# Tuning a minibinder against an RNA 2',3'-cyclic phosphodiesterase

The target is an RNA 2',3'-cyclic phosphodiesterase from Fretibacterium, and its designed partner is a 93-residue minibinder.

Target sequence: MPDVEDRIRAFVAVLPPESVARDMERLLDRLRPLARCRWVTQAQLHVTLRFLGELPPSAVDRVRLGLAEVNVEPFEIELNRAGAFPNLDRPRALWLAGDRGMTELTDLARRVDDALFALGIAREERPFKPHLTLARSDGSPPPPALLEAFRSVPSFSWSCAGFSLMRSRLMPGGAVYTKL

Starting binder sequence: MSEDEKLARYYLRVLLGRLQDEEFYEVINDMEDEAKKGNESLKELVKLLDEVYDPENINVTPEIEEEMLELLADPEIRKIIKEIMRKHGIKVQ

Computed backbone of the complex, before any changes:
Amino acid sequence: MPDVEDRIRAFVAVLPPESVARDMERLLDRLRPLARCRWVTQAQLHVTLRFLGELPPSAVDRVRLGLAEVNVEPFEIELNRAGAFPNLDRPRALWLAGDRGMTELTDLARRVDDALFALGIAREERPFKPHLTLARSDGSPPPPALLEAFRSVPSFSWSCAGFSLMRSRLMPGGAVYTKL
Amino acid sequence: MSEDEKLARYYLRVLLGRLQDEEFYEVINDMEDEAKKGNESLKELVKLLDEVYDPENINVTPEIEEEMLELLADPEIRKIIKEIMRKHGIKVQ
Repeated sequence: MPDVEDRIRAFVAVLPPESVARDMERLLDRLRPLARCRWVTQAQLHVTLRFLGELPPSAVDRVRLGLAEVNVEPFEIELNRAGAFPNLDRPRALWLAGDRGMTELTDLARRVDDALFALGIAREERPFKPHLTLARSDGSPPPPALLEAFRSVPSFSWSCAGFSLMRSRLMPGGAVYTKL
Repeated sequence: MSEDEKLARYYLRVLLGRLQDEEFYEVINDMEDEAKKGNESLKELVKLLDEVYDPENINVTPEIEEEMLELLADPEIRKIIKEIMRKHGIKVQ
């Protein structure tokens, strides 16, 4: 069996505050019965700013310290619409997104990328598409009840004042995310 | 290592390591469409890729990796994937 514990899968993310995460969990409780998908848990809720892939353990402190130099002036995030990648006809990811705070998140993602580039990590070349994943699916068309629920998701808002470097570990019950 | 084995590893690395979220999702949907034309090996590959793909946690067990590599060792499977990637502007060998 390969030794996956010598590699650290990492990403940079904004985490909703606990109270907002609980509100999102209530939404998930309503959505889970409507479709067979790989729904996230409350503990997995996040907005990714940058995926890093596998890092050697020796790089983690350097990355964490470099990211600590990125200052965040507080701004409001609002997530108030649901959607899918690549689209709702053949979804592989189901998500929440919004408008308020998305420009600020995009700027933050760019500044994170700048800080990582200064450490020798390659640039992120993809457009940043801020979103919070609710589930992964297999491309099957969503049931009508899910589509109806997607038209009326609640608004979720919070003040964003920072981000975290996260480790992802695959465990028997699914991915577990911890702060580095 | 044979040429087919080298190319299989290269294609797996492209699919799981080089493609970005939206690219991966578009490629996998097109692979599924091709698989529906009767290619059972491609159908199995799509199933395995869909099970392991998580941008924050692409973590493939040795058993699943071996299965995917065996499927990707088939030149016909790689030919289909190459054409799909070309359609999406993704360069591969």

The target site is rich in positive charge. The binder's second helix lies across the target's F85 and P86, with acidic side chains reaching the target's R90, R92, R126 and K129. A loop after the binder's third helix meets a largely polar patch that includes the target's R9, H46, T48, R136 and S168.

All structures and binding effects here are computer predictions, not laboratory measurements. Each mutant is built on and compared with the working design, the best sequence so far.

## Mutant 1: D50K

In the binder's third helix, D50 forms salt bridges with the target's R38 and R92 and rests against its D138. The way I see it, D50K is a predicted loss for binding.

The mutant has no reliable modelled placement, so its contacts are unknown. A lysine facing two arginines probably turns attraction into repulsion. The starting sequence remains the working design.

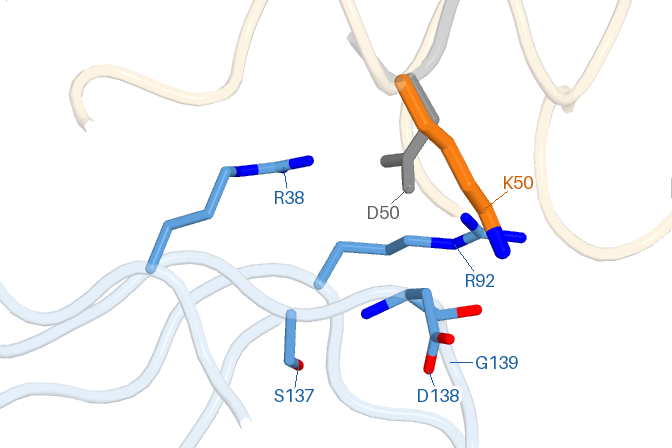
D50K laid onto the earlier pose, with the old side chain gray, the new one orange and target residues, including R38, R92 and D138, blue. In every panel, a dashed line is a polar contact in that particular model; the text goes by what most predictions agree on, which may be fewer bonds.

## Mutant 2: N29W

The binder's N29, in the second helix, lies against the target's R90 and hydrogen-bonds to that residue's backbone and to nearby R92. In the prediction, N29W appears to impair binding to the target.

No trustworthy arrangement of the complex emerges. Tryptophan is probably too bulky here, and it cannot reproduce the hydrogen bonding of a small amide. N29 stays.

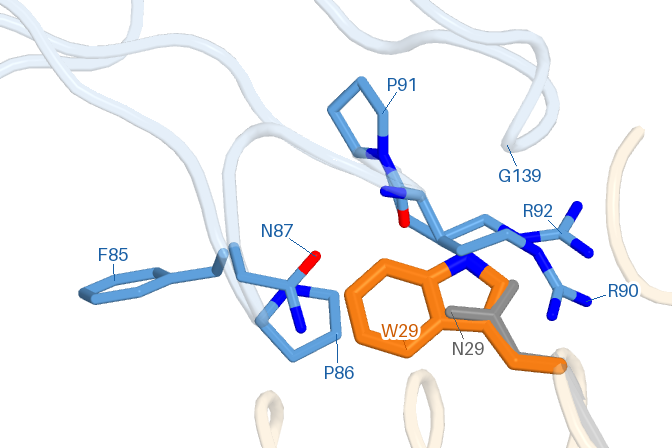
N29W laid onto the earlier pose, near the target's P86, R90 and R92.

## Mutant 3: Q20E

The binder's Q20 sits in the loop before the second helix and touches the target's R126. Carrying Q20E, the binder is essentially unchanged in predicted binding relative to the working design.

The glutamate meets the target's P127 and forms a salt bridge with its K129. Elsewhere, the binder's D50 and D54 lose bridges to the target's R38 and R136, respectively, so gains and losses may cancel. The swap is not kept.

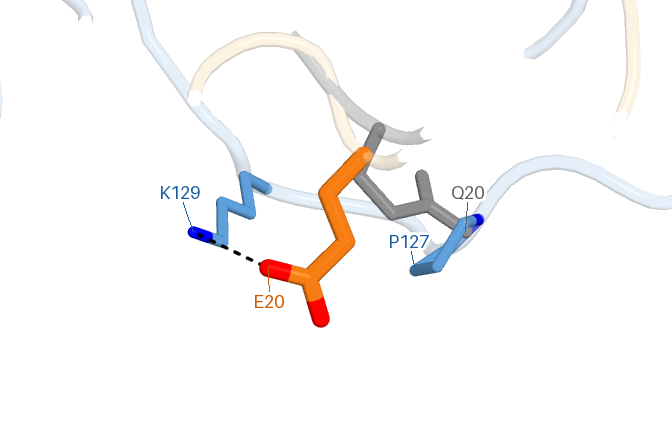
Q20E beside the target's P127 and K129, with the old binder laid onto the new pose.

## Mutant 4: E56D and N57E

In the binder's later loop, E56 hydrogen-bonds to the target's H46 and T48 and pairs with its R136, while N57 contacts the target's S168, L170 and A175. Consider E56D with N57E, a pairing that tends to improve modelled binding.

The binder shifts. Its D56 hydrogen-bonds to the target's T48 and T133, and its E57 lies against the target's F51 while keeping a hydrogen bond to S168. The binder's D21 and E22 also reach the target's F85. The revised loop may seat the whole binder better, though neither swap can be credited alone. Both enter the working design.

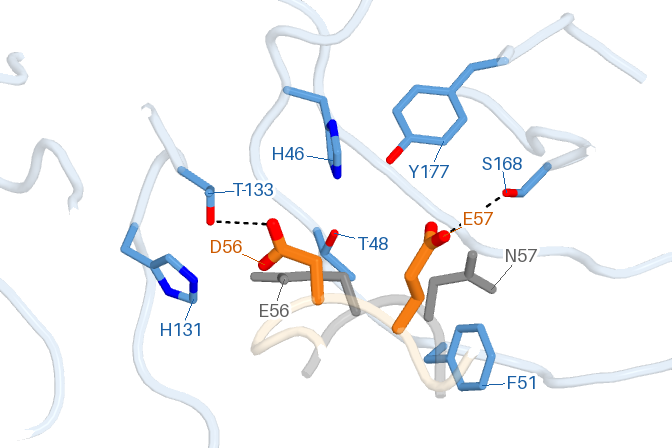
E56D and N57E among the target's T48, F51, T133 and S168, with the old binder laid onto the new pose.

## Mutant 5: Q20R

The binder's Q20 now rests on the target's P127. Assessed for binding to the target, the Q20R mutant is predicted to bind less strongly than the working design.

The binder adopts a different orientation, in which the arginine touches the target's F51 and pairs with its E124 but comes close to its R126. Repulsion between like charges and the altered seating may outweigh the new salt bridge. The swap is dropped.

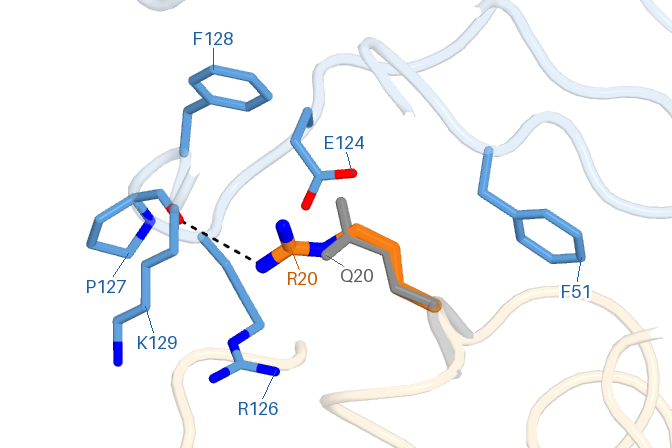
Q20R near the target's F51, E124 and R126, with the old binder laid onto the new pose.

## Mutant 6: N29D

The binder's N29 still hydrogen-bonds to the target's R92 and the backbone of its R90. As I read the prediction, N29D is a loss for binding.

The mutant's placement is too uncertain for its contacts to explain this. Aspartate matches asparagine in size but cannot donate a side-chain hydrogen bond, which the target's backbone may need. N29 is retained.

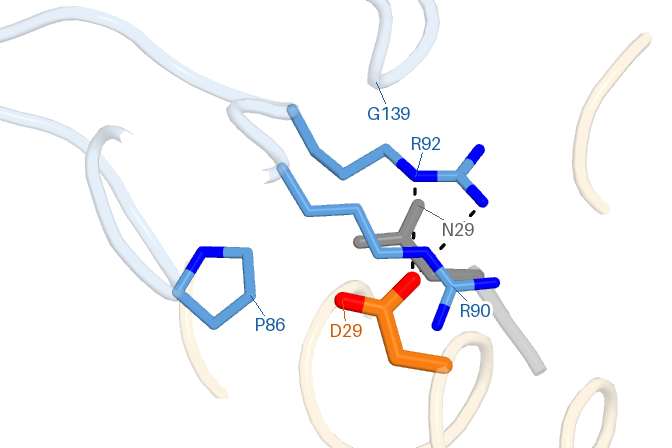
N29D beside the target's P86, R90 and R92.

## Mutant 7: E26K and D54R

The binder's E26, in the second helix, leans on the target's P86, and its loop residue D54 forms a salt bridge with the target's R136. Together, E26K and D54R appear to weaken predicted binding.

The complex cannot be modelled with confidence. Two charge reversals plausibly make the binder a poorer match for this basic surface, but their separate effects are unknown. Neither is carried forward.

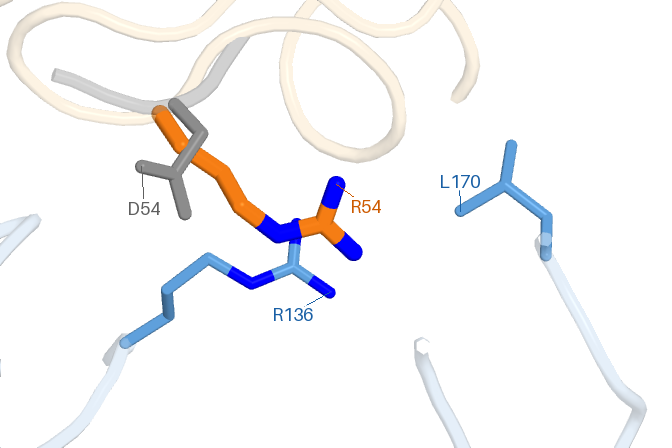
D54R near the target's R136 and L170.

## Mutant 8: Q20S

Here serine replaces the binder's Q20, the loop residue touching the target's P127. Carrying Q20S, the binder is greatly improved in predicted binding over the working design.

Serine touches the same proline, and the binder's I58 loses contact with the target's F51, so the contacts do not explain the gain. A small side chain may simply suit the loop's shape. S20 joins the working design.

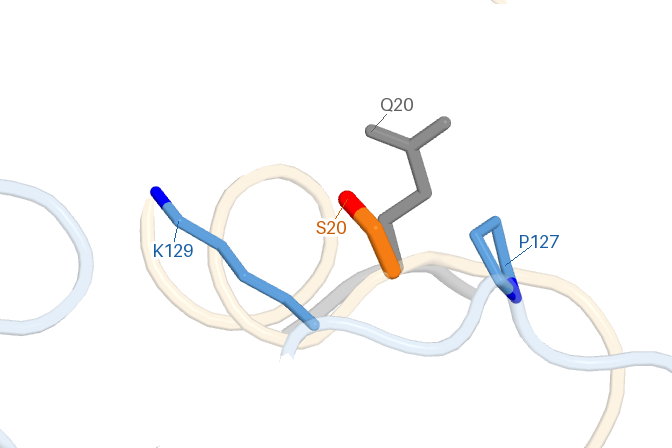
Q20S beside the target's P127 and K129.

## Mutant 9: S20Y and E57F

The binder's S20 touches the target's P127, while its E57 lies on the target's F51 and hydrogen-bonds to S168. Consider S20Y with E57F, which together worsen computed binding by a wide margin.

The tyrosine meets the target's P127 and K129, and the phenylalanine keeps the F51 contact without the hydrogen bond. The binder shifts, losing salt bridges from its D21 to the target's R126 and from its D56 to the target's R136. Either ring, or both, may push it out of register. Both swaps are discarded.

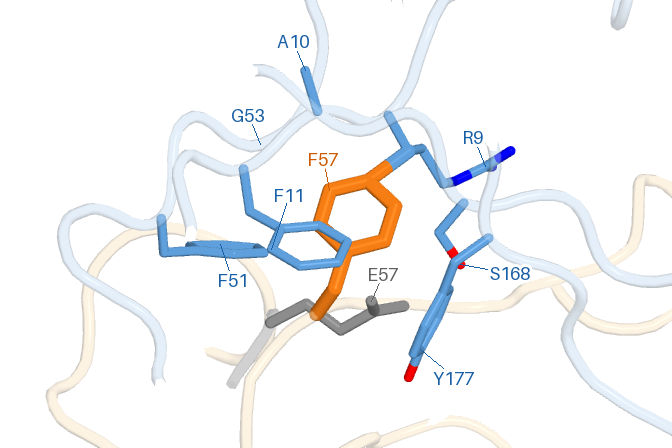
E57F among the target's R9, F51, S168 and Y177.

## Mutant 10: D56Q

The binder's loop residue D56 touches the target's H46, hydrogen-bonds to its T48 and T133, and pairs with its R136. When binding is modelled, the D56Q mutant holds the target less strongly than the working design does.

Glutamine merely rests against the target's T48, and the binder's D21, Y53 and I58 lose interactions with the target's R126. A short carboxylate seems to fit between the two threonines better than a longer, neutral amide. D56 stays.

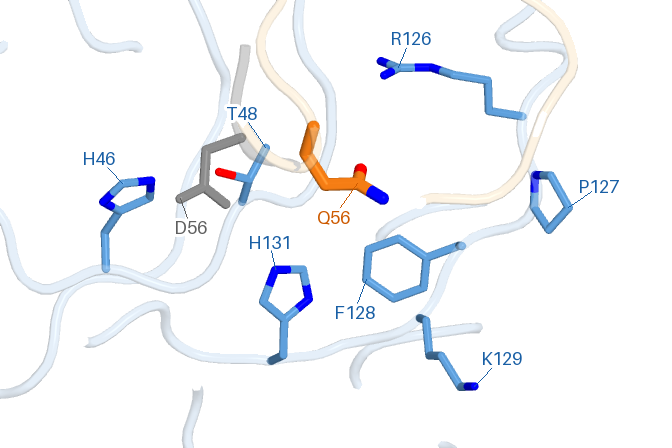
D56Q near the target's H46, T48, R126 and H131.

## Mutant 11: D54N

In the same binder loop, D54 forms a salt bridge with the target's R136. The way I see it, D54N is a non-event for predicted binding.

Asparagine still touches that arginine. The binder's D56 also loses its bridge to it, but the backbones of the binder's D50 and Y53 gain hydrogen bonds there, which may compensate. The working design keeps D54.

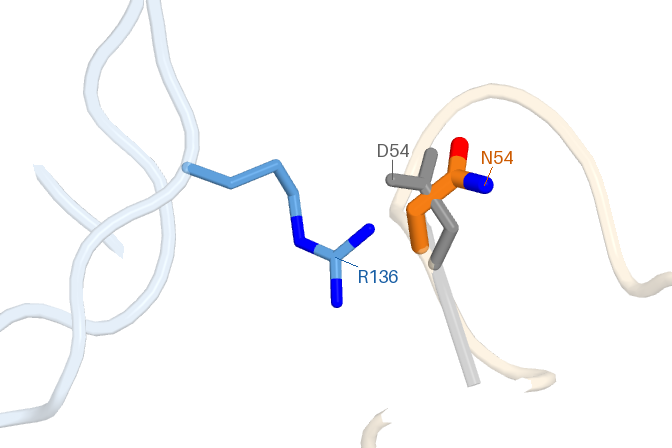
D54N beside the target's R136.

## Mutant 12: L16M and D50E

The binder's L16, in the first helix, only grazes the target's R126, while its D50 pairs with the target's R92. L16M and D50E together appear to have no appreciable effect on computed binding.

Methionine remains just as peripheral, and glutamate preserves the salt bridge. The likely explanation is that both swaps conserve the existing chemistry. Neither is kept.

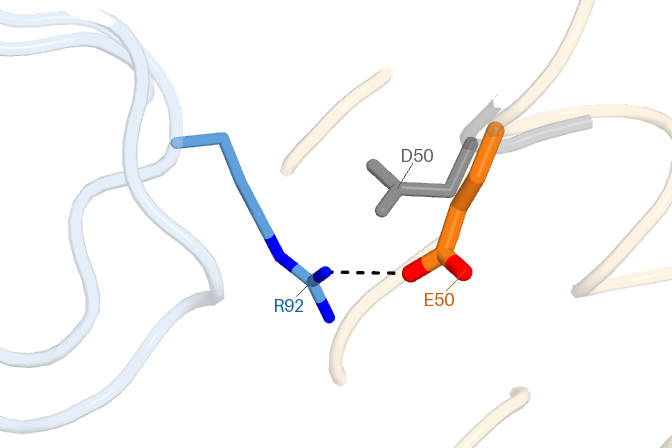
D50E beside the target's R92.

## Mutant 13: I28F

The binder's I28, in the second helix, makes only glancing contact with the target's R92. Carrying I28F, the binder is expected to bind better than the working design.

Phenylalanine settles against that arginine, although the binder's D50 loses its bridge to it and the binder's D56 leaves the target's H46. A broad aromatic face suits an arginine side chain, and the added packing probably outweighs these losses. F28 is carried forward.

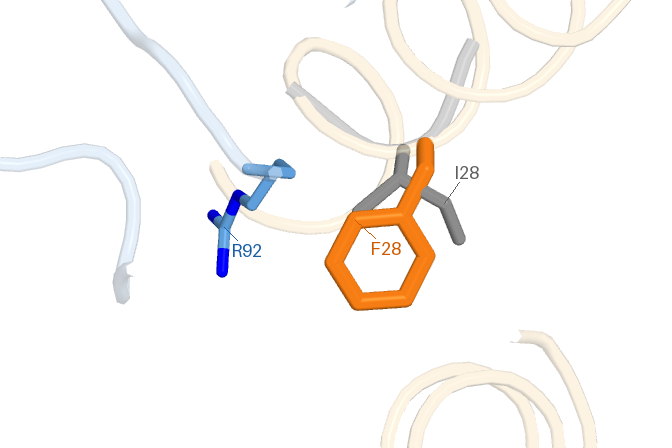
I28F beside the target's R92.

## Mutant 14: N29D

With F28 now next to it, the binder's N29 retains its hydrogen bonds to the target's R90 and R92. Consider N29D in this setting, where it tends to worsen predicted binding.

Aspartate forms salt bridges with both arginines but gives up the backbone hydrogen bonds with R90. The binder's E26 also leaves the target's P86, and its D56 loses a hydrogen bond to the target's T48. Complementary charge apparently cannot replace a well-placed hydrogen-bond donor. N29 stays.

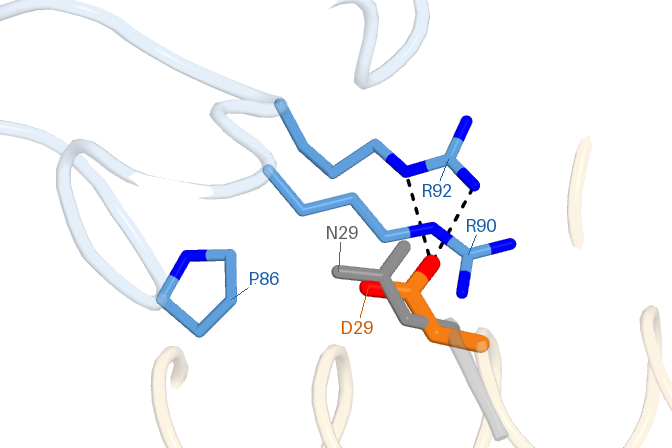
N29D with the target's P86, R90 and R92.

## Mutant 15: I58M

The binder's loop residue I58 lies against the target's R126. Assessed for binding to the target, the I58M mutant is predicted to bind more strongly than the working design.

Methionine keeps that contact and also reaches the target's F51, while its backbone hydrogen-bonds to the target's R9. The binder's E57 gains packing and a hydrogen bond with the target's Y177. A flexible, unbranched side chain probably lets the loop settle more closely. M58 is kept.

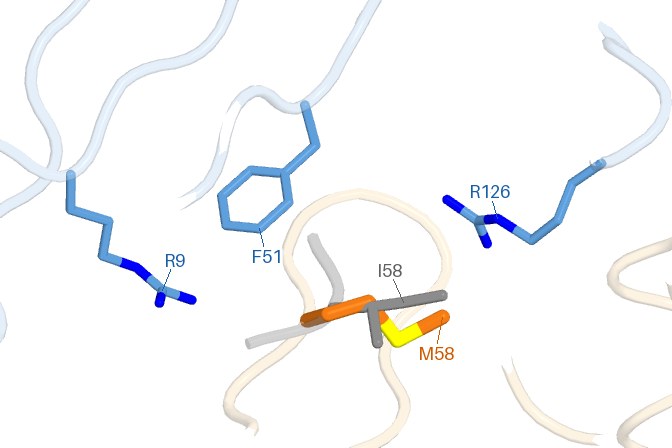
I58M among the target's R9, F51 and R126.

## The resulting design

The best design of the series carries Q20S, I28F, E56D, N57E and I58M. It is predicted to bind far better than the starting sequence, and its interface is modelled with confidence.

Final binder sequence: MSEDEKLARYYLRVLLGRLSDEEFYEVFNDMEDEAKKGNESLKELVKLLDEVYDPDEMNVTPEIEEEMLELLADPEIRKIIKEIMRKHGIKVQ

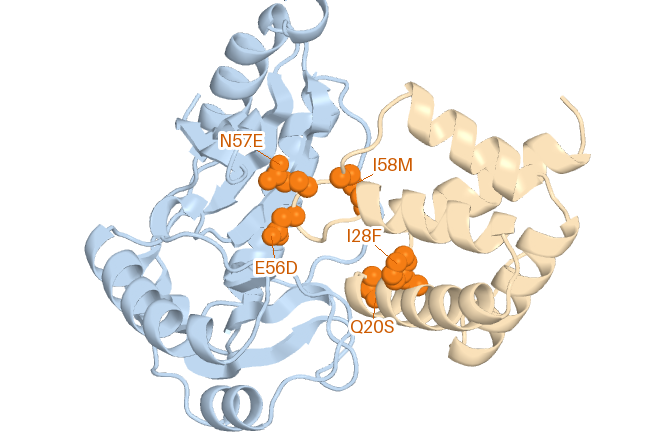
The whole final complex, with the target pale blue, the binder pale orange and the side chains that differ from the start as orange spheres.

## What this target wants from a binder

The predictions favor an acidic binder with two main contact regions. In the binder's second helix, D21, E22, E32 and D33 pair with the target's R126, K129, R90 and R92. Aromatic side chains add packing, with the binder's Y25 on the target's F85 and P86 and its F28 on the target's R92. Binder position 29 favors asparagine, probably for its bond to the target's backbone. Just before the helix, a small serine does best at position 20.

In the binder's later loop, the favored combination is a short acid at 56 for the target's T48, H131 and T133, glutamate at 57 for the target's R9, S168 and Y177, and methionine at 58 between the target's F51 and R126. Conservative swaps at binder positions 16, 50 and 54 make little predicted difference.

The predictions argue against positive charge at binder positions 20 or 50, or at 26 and 54 together. They also disfavor glutamine at 56 and large rings at 29, or at 20 and 57 together. Even on this basic surface, an added acid is best avoided where it removes a hydrogen-bond donor, as it does at position 29.